# Substitutions in a minibinder against dihydroorotate dehydrogenase

The target was dihydroorotate dehydrogenase from Bacteroides pyogenes.

Target sequence: MGLGVRAHGILIPQRLLGVKVDGIVGKKTLEALNAQDPDKFFQTVFDARKKFLQDITAGSVKRYEARIGRKATEKELLTHTNKRFLKGWLNRLNDLKRL

Starting binder sequence: MSRVERALERIKRVARRLAKNRDSNASRLVDSIVEKIDETTDPKESFRGIRPYVMIFASYFDDDDDDDTSRDLRELRRLFRWLRRELA

Computed backbone of the complex, before any changes:
Amino acid sequence: MGLGVRAHGILIPQRLLGVKVDGIVGKKTLEALNAQDPDKFFQTVFDARKKFLQDITAGSVKRYEARIGRKATEKELLTHTNKRFLKGWLNRLNDLKRL
Amino acid sequence: MSRVERALERIKRVARRLAKNRDSNASRLVDSIVEKIDETTDPKESFRGIRPYVMIFASYFDDDDDDDTSRDLRELRRLFRWLRRELA
């Protein structure tokens, strides 16, 4: 999901705001964002982004294990699935939590 | 100018540099960050208001490997962490 991770940095907030989920930071997106409680919305976006990263990792693992017909070893997970990226993704996200 | 005010001004400068030669999404987010800093003289309200905007803006660069971009993102995050501690 190469394009999906960066794009979801905008798409997830748009979905949470209830505006068109088009990846375009336009007037309607900015007006909706400006209407939010900043602290509450920050936490809502943070939690949704964390869940997204965990979900695409779990889905990647599930698809790989279905393909090989058995439970994957840790080495296989870190070689063939999004689990190889999850630690780095969460570290970057957690840097923002310290905001 | 206070240390907090200087840090907020530095955030604007770093954000503008990151958005330079990028698409309109990045520039609109930076314009919003600048506007929210400038719309009040209360630095605590400025800092509170920009948090979700900075989060969305920073995620735009998550997989960018450019050295100058990486340096500016680290500075932006460092300024934000310092402000949170200072304004807590």
């Amino acid at each position: 999901m190469g394009l999906g991770v960066r794009a979801h940095g905008i798409l997830i907030p748009q979905r949470l705001l209830g505006v068109k989920v088009d990846g375009i930071v336009g007037k309607k997106t900015l007006e909706a964002l400006n209407a939010q409680d900043p602290d509450k919305f920050f936490q809502t976006v943070f939690d949704a982004r964390k869940k997204f990263l965990q979900d695409i990792t779990a889905g990647s693992v599930k698809r790989y294990e279905a393909r090989i017909g058995r439970k994957a070893t840790e080495k296989e997970l870190l070689t063939h699935t999004n689990k190889r990226f999850l630690k780095g993704w969460l570290n970057r996200l957690n840097d923002l939590k310290r905001l | 100018m206070s240390r907090v005010e200087r840090a907020l001004e530095r955030i604007k400068r770093v954000a503008r540099r990151l958005a330079k030669n990028r698409d309109s999404n990045a520039s609109r987010l930076v314009d919003s960050i600048v506007e929210k800093i400038d719309e009040t003289t209360d630095p605590k309200e400025s800092f509170r208001g920009i948090r979700p905007y900075v989060m969305i803006f920073a995620s735009y660069f998550d997989d960018d490997d450019d050295d100058d971009t990486s340096r500016d993102l680290r500075e932006l995050r460092r300024l934000f962490r310092w402000l949170r501690r200072e304004l807590a």

Nothing here was measured; every structure and outcome is a computed prediction.

## Phe47Trp and Tyr53Ala

The first variant had tryptophan in place of binder Phe47, which grazed target Leu99, and alanine in place of Tyr53, which lay against target Leu33 and hydrogen-bonded to the Asn34 backbone. Set against the reference (the best design so far, initially the starting binder), it was predicted to bind equivalently and was not kept. Trp47 made no lasting contact and Ala53 only brushed target Leu33, suggesting that the tyrosine was dispensable.

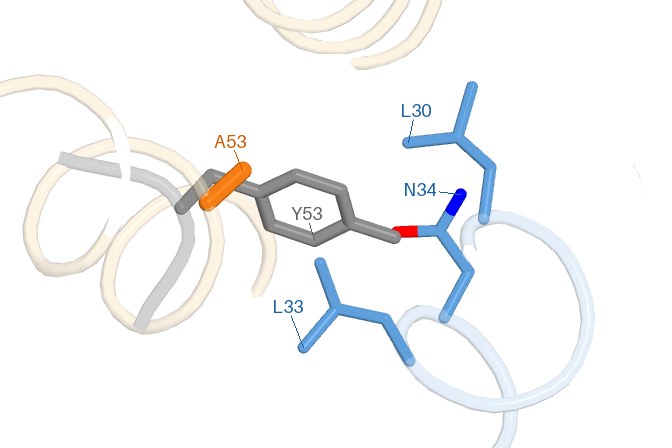
Tyr53Ala beside target Leu30, Leu33 and Asn34, with the old side chain gray, the new one orange and target residues blue. In every panel, a dashed line is a polar contact in that particular model; a bond that most other predictions lack is treated as absent in the text.

## Met55Leu

Leucine went in place of Met55, which rested in the binder's third helix against target Phe42, Val45, Phe46 and Leu96. The substitution rendered the binder more potent in the prediction and entered the reference. Leu55 touched the same hydrophobic patch, probably filling it with less loss of side-chain freedom than flexible methionine.

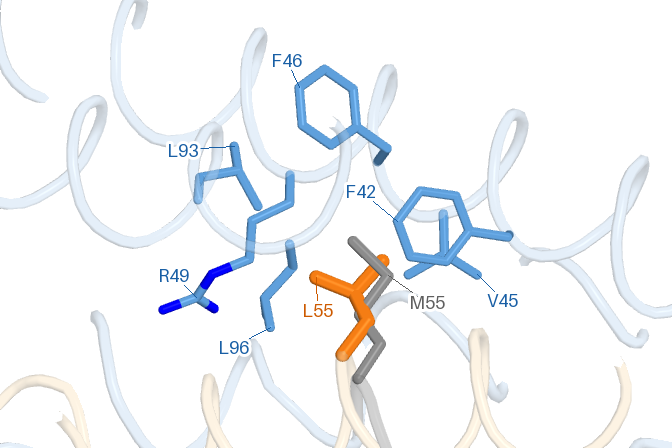
Met55Leu among target Phe42, Val45, Phe46 and Leu96.

## Arg48Lys and Leu55Met

Lysine replaced binder Arg48, which formed salt bridges with target Asp37 and Asp39, and methionine returned in place of Leu55 on the hydrophobic patch. The predicted binding outlook was strongly negative. Lys48 lost the bridges, and Met55 missed target Phe46. Arginine's broad guanidinium group may span neighboring carboxylates better than lysine's amine, although the reversal at 55 presumably shared the blame.

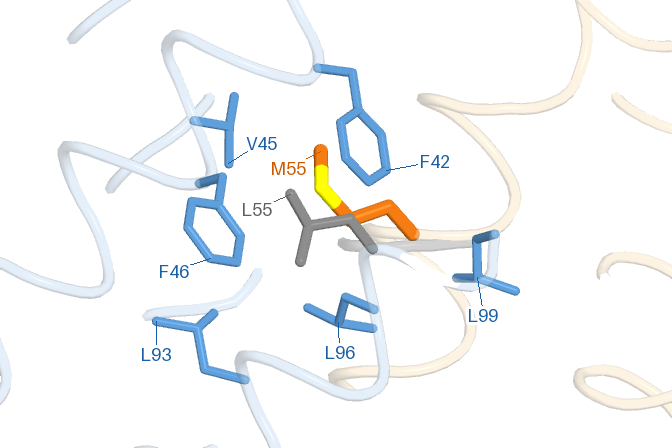
Leu55Met among target Phe42, Val45, Phe46 and Leu96.

## Ile56Tyr

Tyrosine stood in place of Ile56, a third-helix binder residue nestled against target Pro13 and Leu33. Compared with the reference, the variant's modelled binding was judged worse. Tyr56 additionally reached target Ile10 and Val25, hydrogen-bonding to the Ile10 backbone, but binder Arg48 lost its bridge to target Asp37. The bulky ring may have shifted the helix.

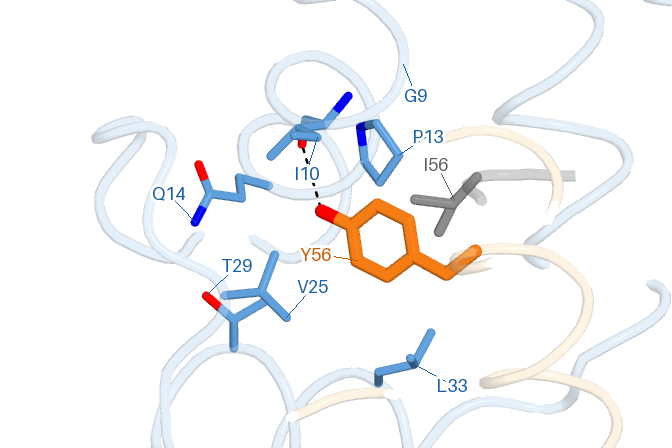
Ile56Tyr near target Ile10, Pro13, Val25 and Leu33.

## Leu29Met and Gly49Pro

Methionine replaced Leu29, which leaned from the binder's second helix onto target Val25, and proline replaced Gly49, which skimmed target Pro38. Set against the reference, this variant was an equivalent binder in the prediction and was not adopted. Both new residues repeated the old contacts, so the target apparently drew little distinction between them.

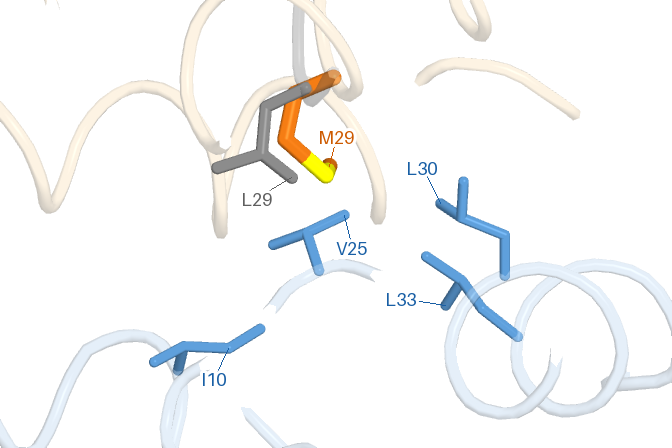
Leu29Met near target Ile10, Val25, Leu30 and Leu33.

## Ile56Phe

Phenylalanine went in place of binder Ile56, against target Pro13 and Leu33. This rendered the binder far less potent, as modelled. Phe56 added target Ile10 to its neighbors, while binder Leu55 lost target Val45. Like tyrosine, the ring was probably too bulky, and it lacked the hydroxyl that may have partly compensated there.

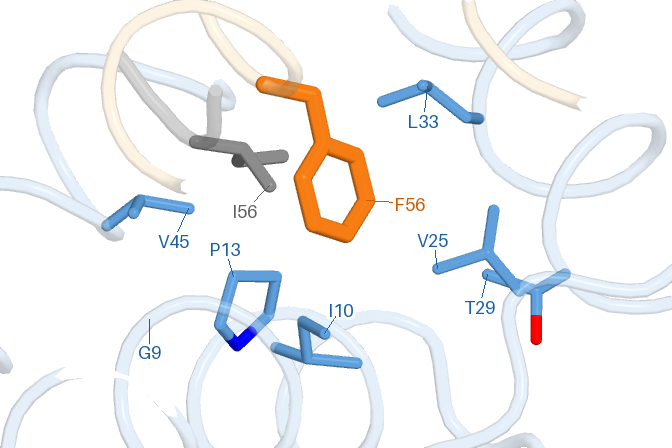
Ile56Phe near target Ile10, Pro13, Leu33 and Val45.

## Ile56Ala

Alanine was next put in place of binder Ile56 at the same site. The computed outlook for binding was strongly negative. Ala56 made a backbone hydrogen bond to target Arg49 but no longer reached Pro13 or Leu33. A methyl group presumably left empty the space that isoleucine had filled.

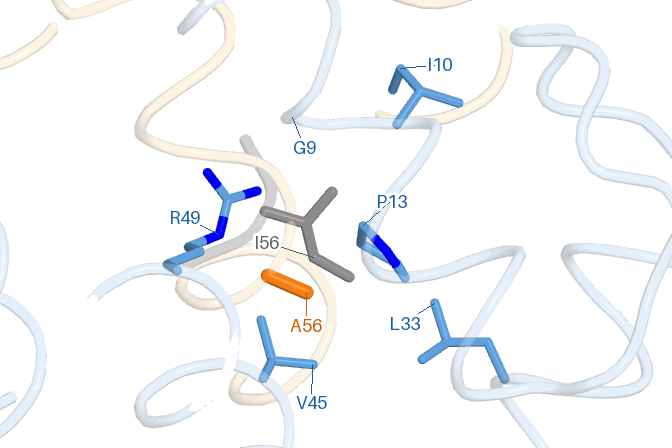
Ile56Ala near target Pro13, Leu33 and Arg49.

## Asp62Ala

Alanine replaced Asp62, which ended the binder's third helix and formed salt bridges with target Arg49 and Arg92. Against the reference, predicted binding was judged worse. Ala62 had no persistent contact, and the likely cost was the loss of a counter-charge for this basic region.

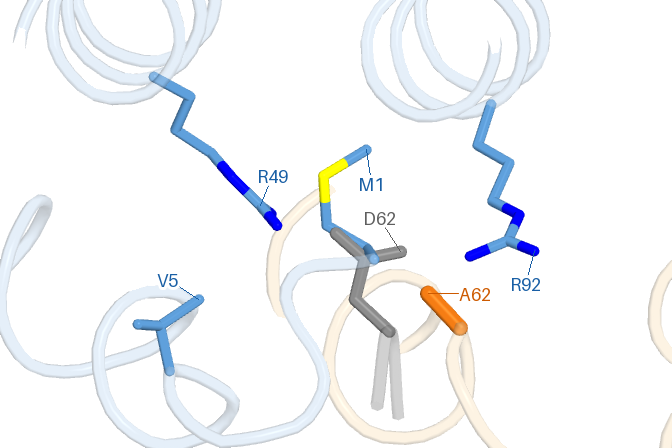
Asp62Ala near target Arg49 and Arg92.

## Phe61Glu

Glutamate stood in place of binder Phe61, which had no stable contact with the target. Set against the reference, the variant was predicted to be a much weaker binder. Glu61 made no contact either, so direct interactions did not explain the result. Binder Pro52 and Leu55 lost target Phe42 and Phe46, respectively, hinting that a hydrophobic residue at 61 supported the helix.

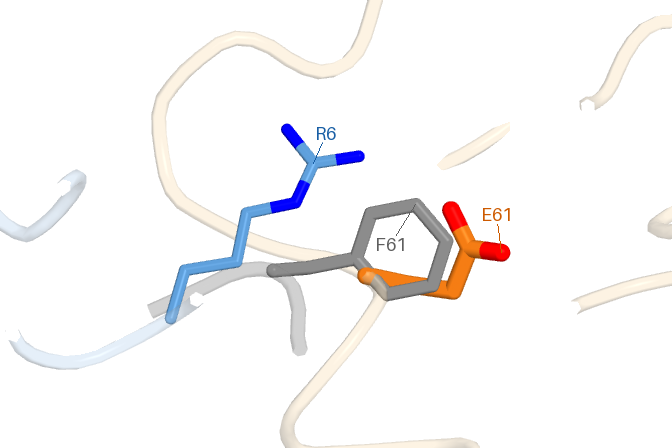
Phe61Glu with target Arg6.

## Ile56Val and Arg77Lys

Valine replaced binder Ile56, against target Pro13 and Leu33. Lysine replaced Arg77 in the fourth helix, which paired with target Asp95 but lay close to the like-charged Arg92. Together they rendered the binder much less potent in the prediction. Val56 kept its partners and Lys77 kept the salt bridge, yet binder Pro52 and Leu55 again lost their phenylalanine contacts. Valine may have underfilled the site, though its effect was not separated from lysine's.

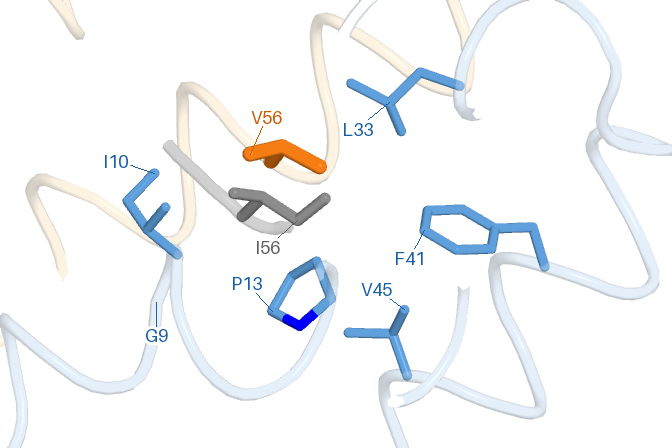
Ile56Val near target Pro13, Leu33, Phe41 and Val45.

## Arg22Gln and Arg51Ser

Glutamine went in place of Arg22, a binder loop residue close to target Arg6, and serine in place of Arg51, which bridged to target Asp39 and touched Phe42. The predicted binding outlook was positive, and both substitutions joined the reference. Gln22 hydrogen-bonded to target Arg6, plausibly relieving a repulsion. Ser51 gave up the salt bridge but still touched target Phe42, and its small size may have let binder Phe80 reach that ring too. Neither substitution was tested alone.

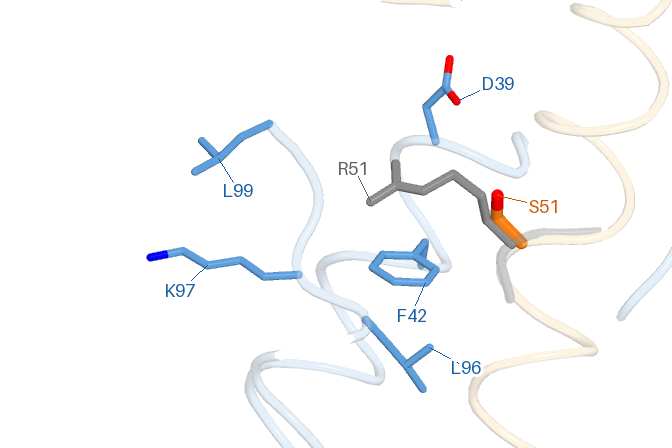
Arg51Ser near target Asp39, Phe42 and Leu96.

## Glu9Arg, Ser59Gly and Ala88Ser

This variant had arginine in place of binder Glu9, which lacked any regular target contact; glycine in place of Ser59, which hydrogen-bonded to target Arg49; and serine in place of Ala88, which grazed target Leu99. Its computed binding was judged equivalent, leaving the reference unchanged. Arg9 and Ser88 held no contacts, and Gly59 only brushed the target. New backbone hydrogen bonds from binder Leu55 and Tyr60 may have offset the losses.

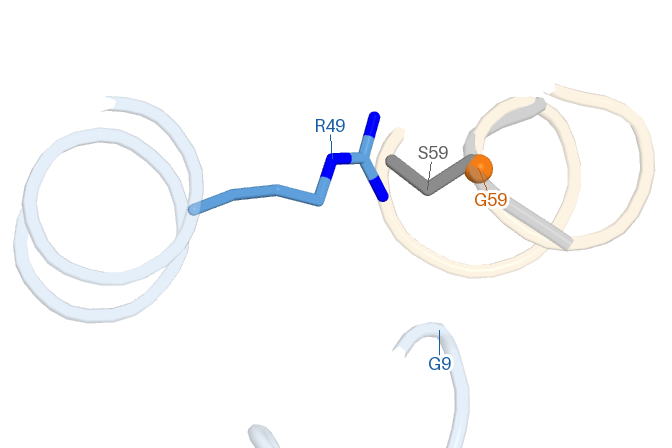
Ser59Gly near target Gly9 and Arg49.

## Leu55Ala

Alanine replaced binder Leu55, which then lay on target Phe42, Val45 and Phe46. Set against the reference, the variant was a weaker binder in the model. Ala55 reached only Phe42, probably leaving much of the hydrophobic patch uncovered.

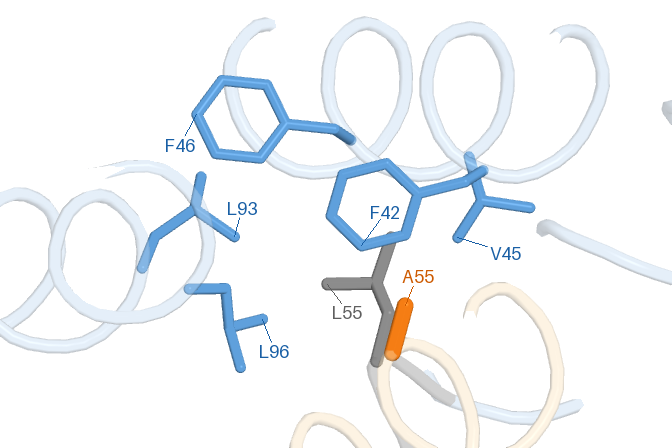
Leu55Ala among target Phe42, Val45, Phe46 and Leu96.

## Tyr53Phe and Ser59Gly

Phenylalanine stood in place of binder Tyr53, which touched target Leu33 and hydrogen-bonded to Asn34, and glycine in place of Ser59, the partner of target Arg49. The pair rendered the binder neither more nor less potent in the prediction and was set aside. Phe53 kept Leu33 without the hydrogen bond, and Gly59 bonded to Arg49 through its backbone. Neither hydroxyl appeared essential.

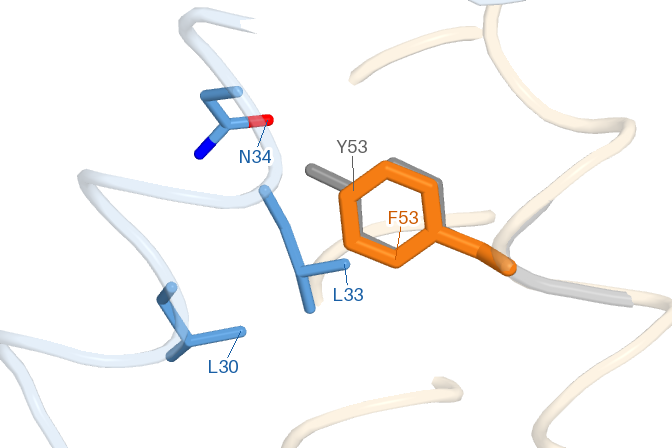
Tyr53Phe beside target Leu30, Leu33 and Asn34.

## Gln22Asn and Phe80Tyr

Asparagine replaced binder Gln22, the hydrogen-bond partner of target Arg6, and tyrosine replaced Phe80, which lay in the fourth helix against target Phe42 and Leu96. The predicted binding outlook was neutral, and the reference stood. The shorter Asn22 scarcely reached Arg6, while Tyr80 traded Phe42 for a hydrogen bond to the target's Leu96 backbone. Avoiding positive charge at 22 may have mattered more than bonding there.

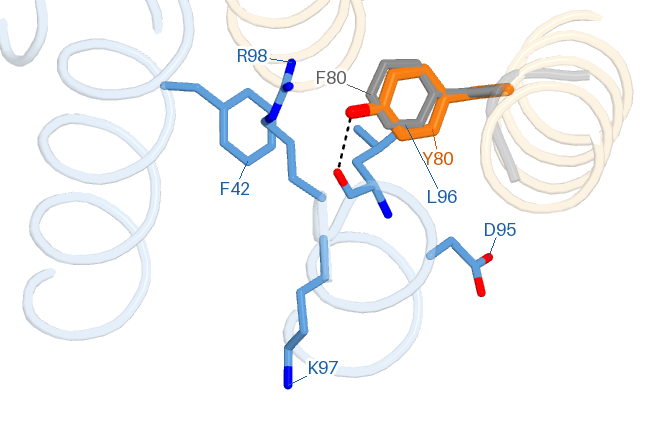
Phe80Tyr near target Phe42, Asp95 and Leu96.

## Arg48Ala and Leu55Ile

Alanine went in place of binder Arg48, bridged to target Asp37 and Asp39, and isoleucine in place of Leu55, on target Phe42, Val45 and Phe46. Against the reference, modelled binding was judged far worse. Ala48 could form no salt bridge, and Ile55 retained only Phe42, perhaps because branching near the backbone misdirected its bulk. Either loss could have dominated.

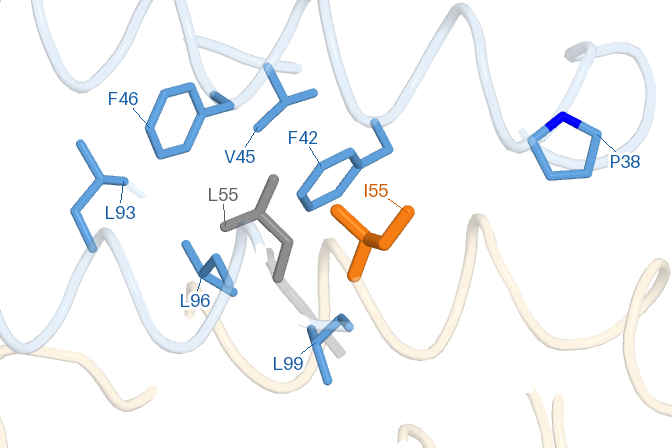
Leu55Ile among target Phe42, Val45, Phe46 and Leu96.

## Ser59Gly, Phe61Leu and Ser70Arg

Glycine replaced binder Ser59, which hydrogen-bonded to target Arg49; leucine replaced Phe61, now grazing target Arg6; and arginine replaced Ser70, which had no settled contact. Set against the reference, this variant was a stronger predicted binder, and all three substitutions were carried forward.

Gly59 bonded to target Arg49 through its backbone, Leu61 still grazed Arg6, and Arg70 made no lasting contact. Elsewhere, binder Leu55 regained target Leu96 and binder Tyr60 hydrogen-bonded to target Arg6, while binder Asp62 lost its bridge to target Arg49 but kept Arg92. Earlier Gly59 variants had been neutral, so the other substitutions may have helped indirectly, but the contacts did not show how.

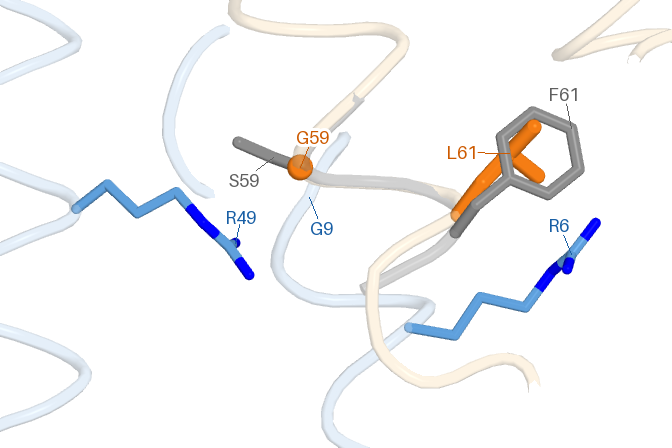
Ser59Gly and Phe61Leu near target Arg6, Gly9 and Arg49.

## Asp23Gln, Gly49Leu and Pro52Val

Glutamine stood in place of binder Asp23, which bridged to target Arg6; leucine in place of Gly49, which skimmed target Pro38; and valine in place of Pro52, which rested on target Pro38 and Phe42. These rendered the binder far less potent, as computed. Gln23 lost contact, Leu49 only grazed Pro38, and Val52 additionally touched target Leu33 and Phe41. The Asp23 bridge had also vanished in neutral variants, so added bulk or altered helix geometry was a plausible, though unisolated, cause.

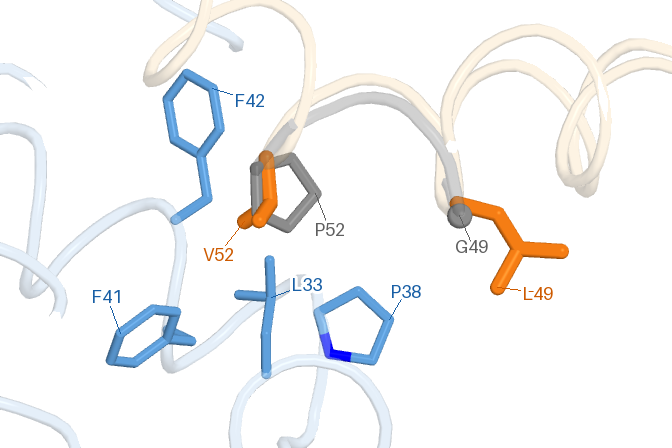
Pro52Val and Gly49Leu near target Leu33, Pro38, Phe41 and Phe42.

## Leu29Ile, Tyr53Val and Arg84Asp

Isoleucine replaced binder Leu29, on target Val25, and valine replaced Tyr53, on target Leu33 and Asn34. Aspartate replaced Arg84, which hydrogen-bonded to the target backbone at Asp95 and Lys97. The predicted binding outlook was neutral, and none was retained. Ile29 and Val53 preserved the hydrophobic contacts. Asp84 formed a salt bridge with target Arg98 and a hydrogen bond to the Leu99 backbone, apparently exchanging one set of polar contacts for another.

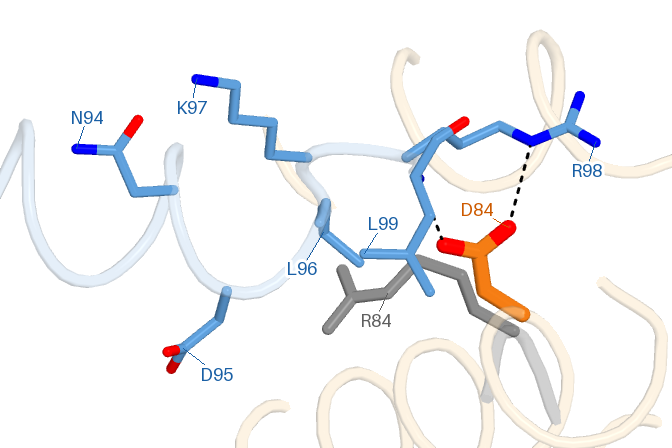
Arg84Asp near target Asp95, Lys97, Arg98 and Leu99.

## The resulting design

The best design carried Arg22Gln, Arg51Ser, Met55Leu, Ser59Gly, Phe61Leu and Ser70Arg. It was predicted to bind far better than the starting binder, with a confidently modelled interface.

Final binder sequence: MSRVERALERIKRVARRLAKNQDSNASRLVDSIVEKIDETTDPKESFRGISPYVLIFAGYLDDDDDDDTRRDLRELRRLFRWLRRELA

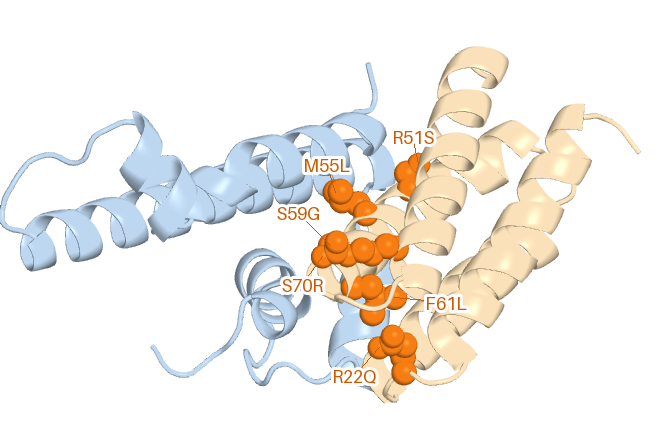
The whole final complex, with the target pale blue, the binder pale orange and side chains that differ from the start as orange spheres.

## What the target asked of a binder

The predictions favored closely fitted aliphatic side chains on the binder's third helix. Leucine at 55 suited target Phe42, Val45, Phe46 and Leu96 better than methionine or alanine. Isoleucine at 56 suited target Pro13 and Leu33, and every variant with a larger or smaller residue there fared worse. Position 61 appeared to need a hydrophobic residue rather than glutamate, despite hardly touching the target.

Around this core, the predictions favored complementary charges: arginine at binder 48 for target Asp37 and Asp39, aspartate at 62 for target Arg92 or Arg49, and a neutral amide at 22 rather than a positive charge beside target Arg6. The evidence for 48 and 22 came only from combined substitutions, as did the case for keeping Pro52. Binder positions 29, 53, 59 and 84 were more forgiving. Extra contacts were no guarantee of stronger predicted binding, particularly when they came from aromatic bulk at 56.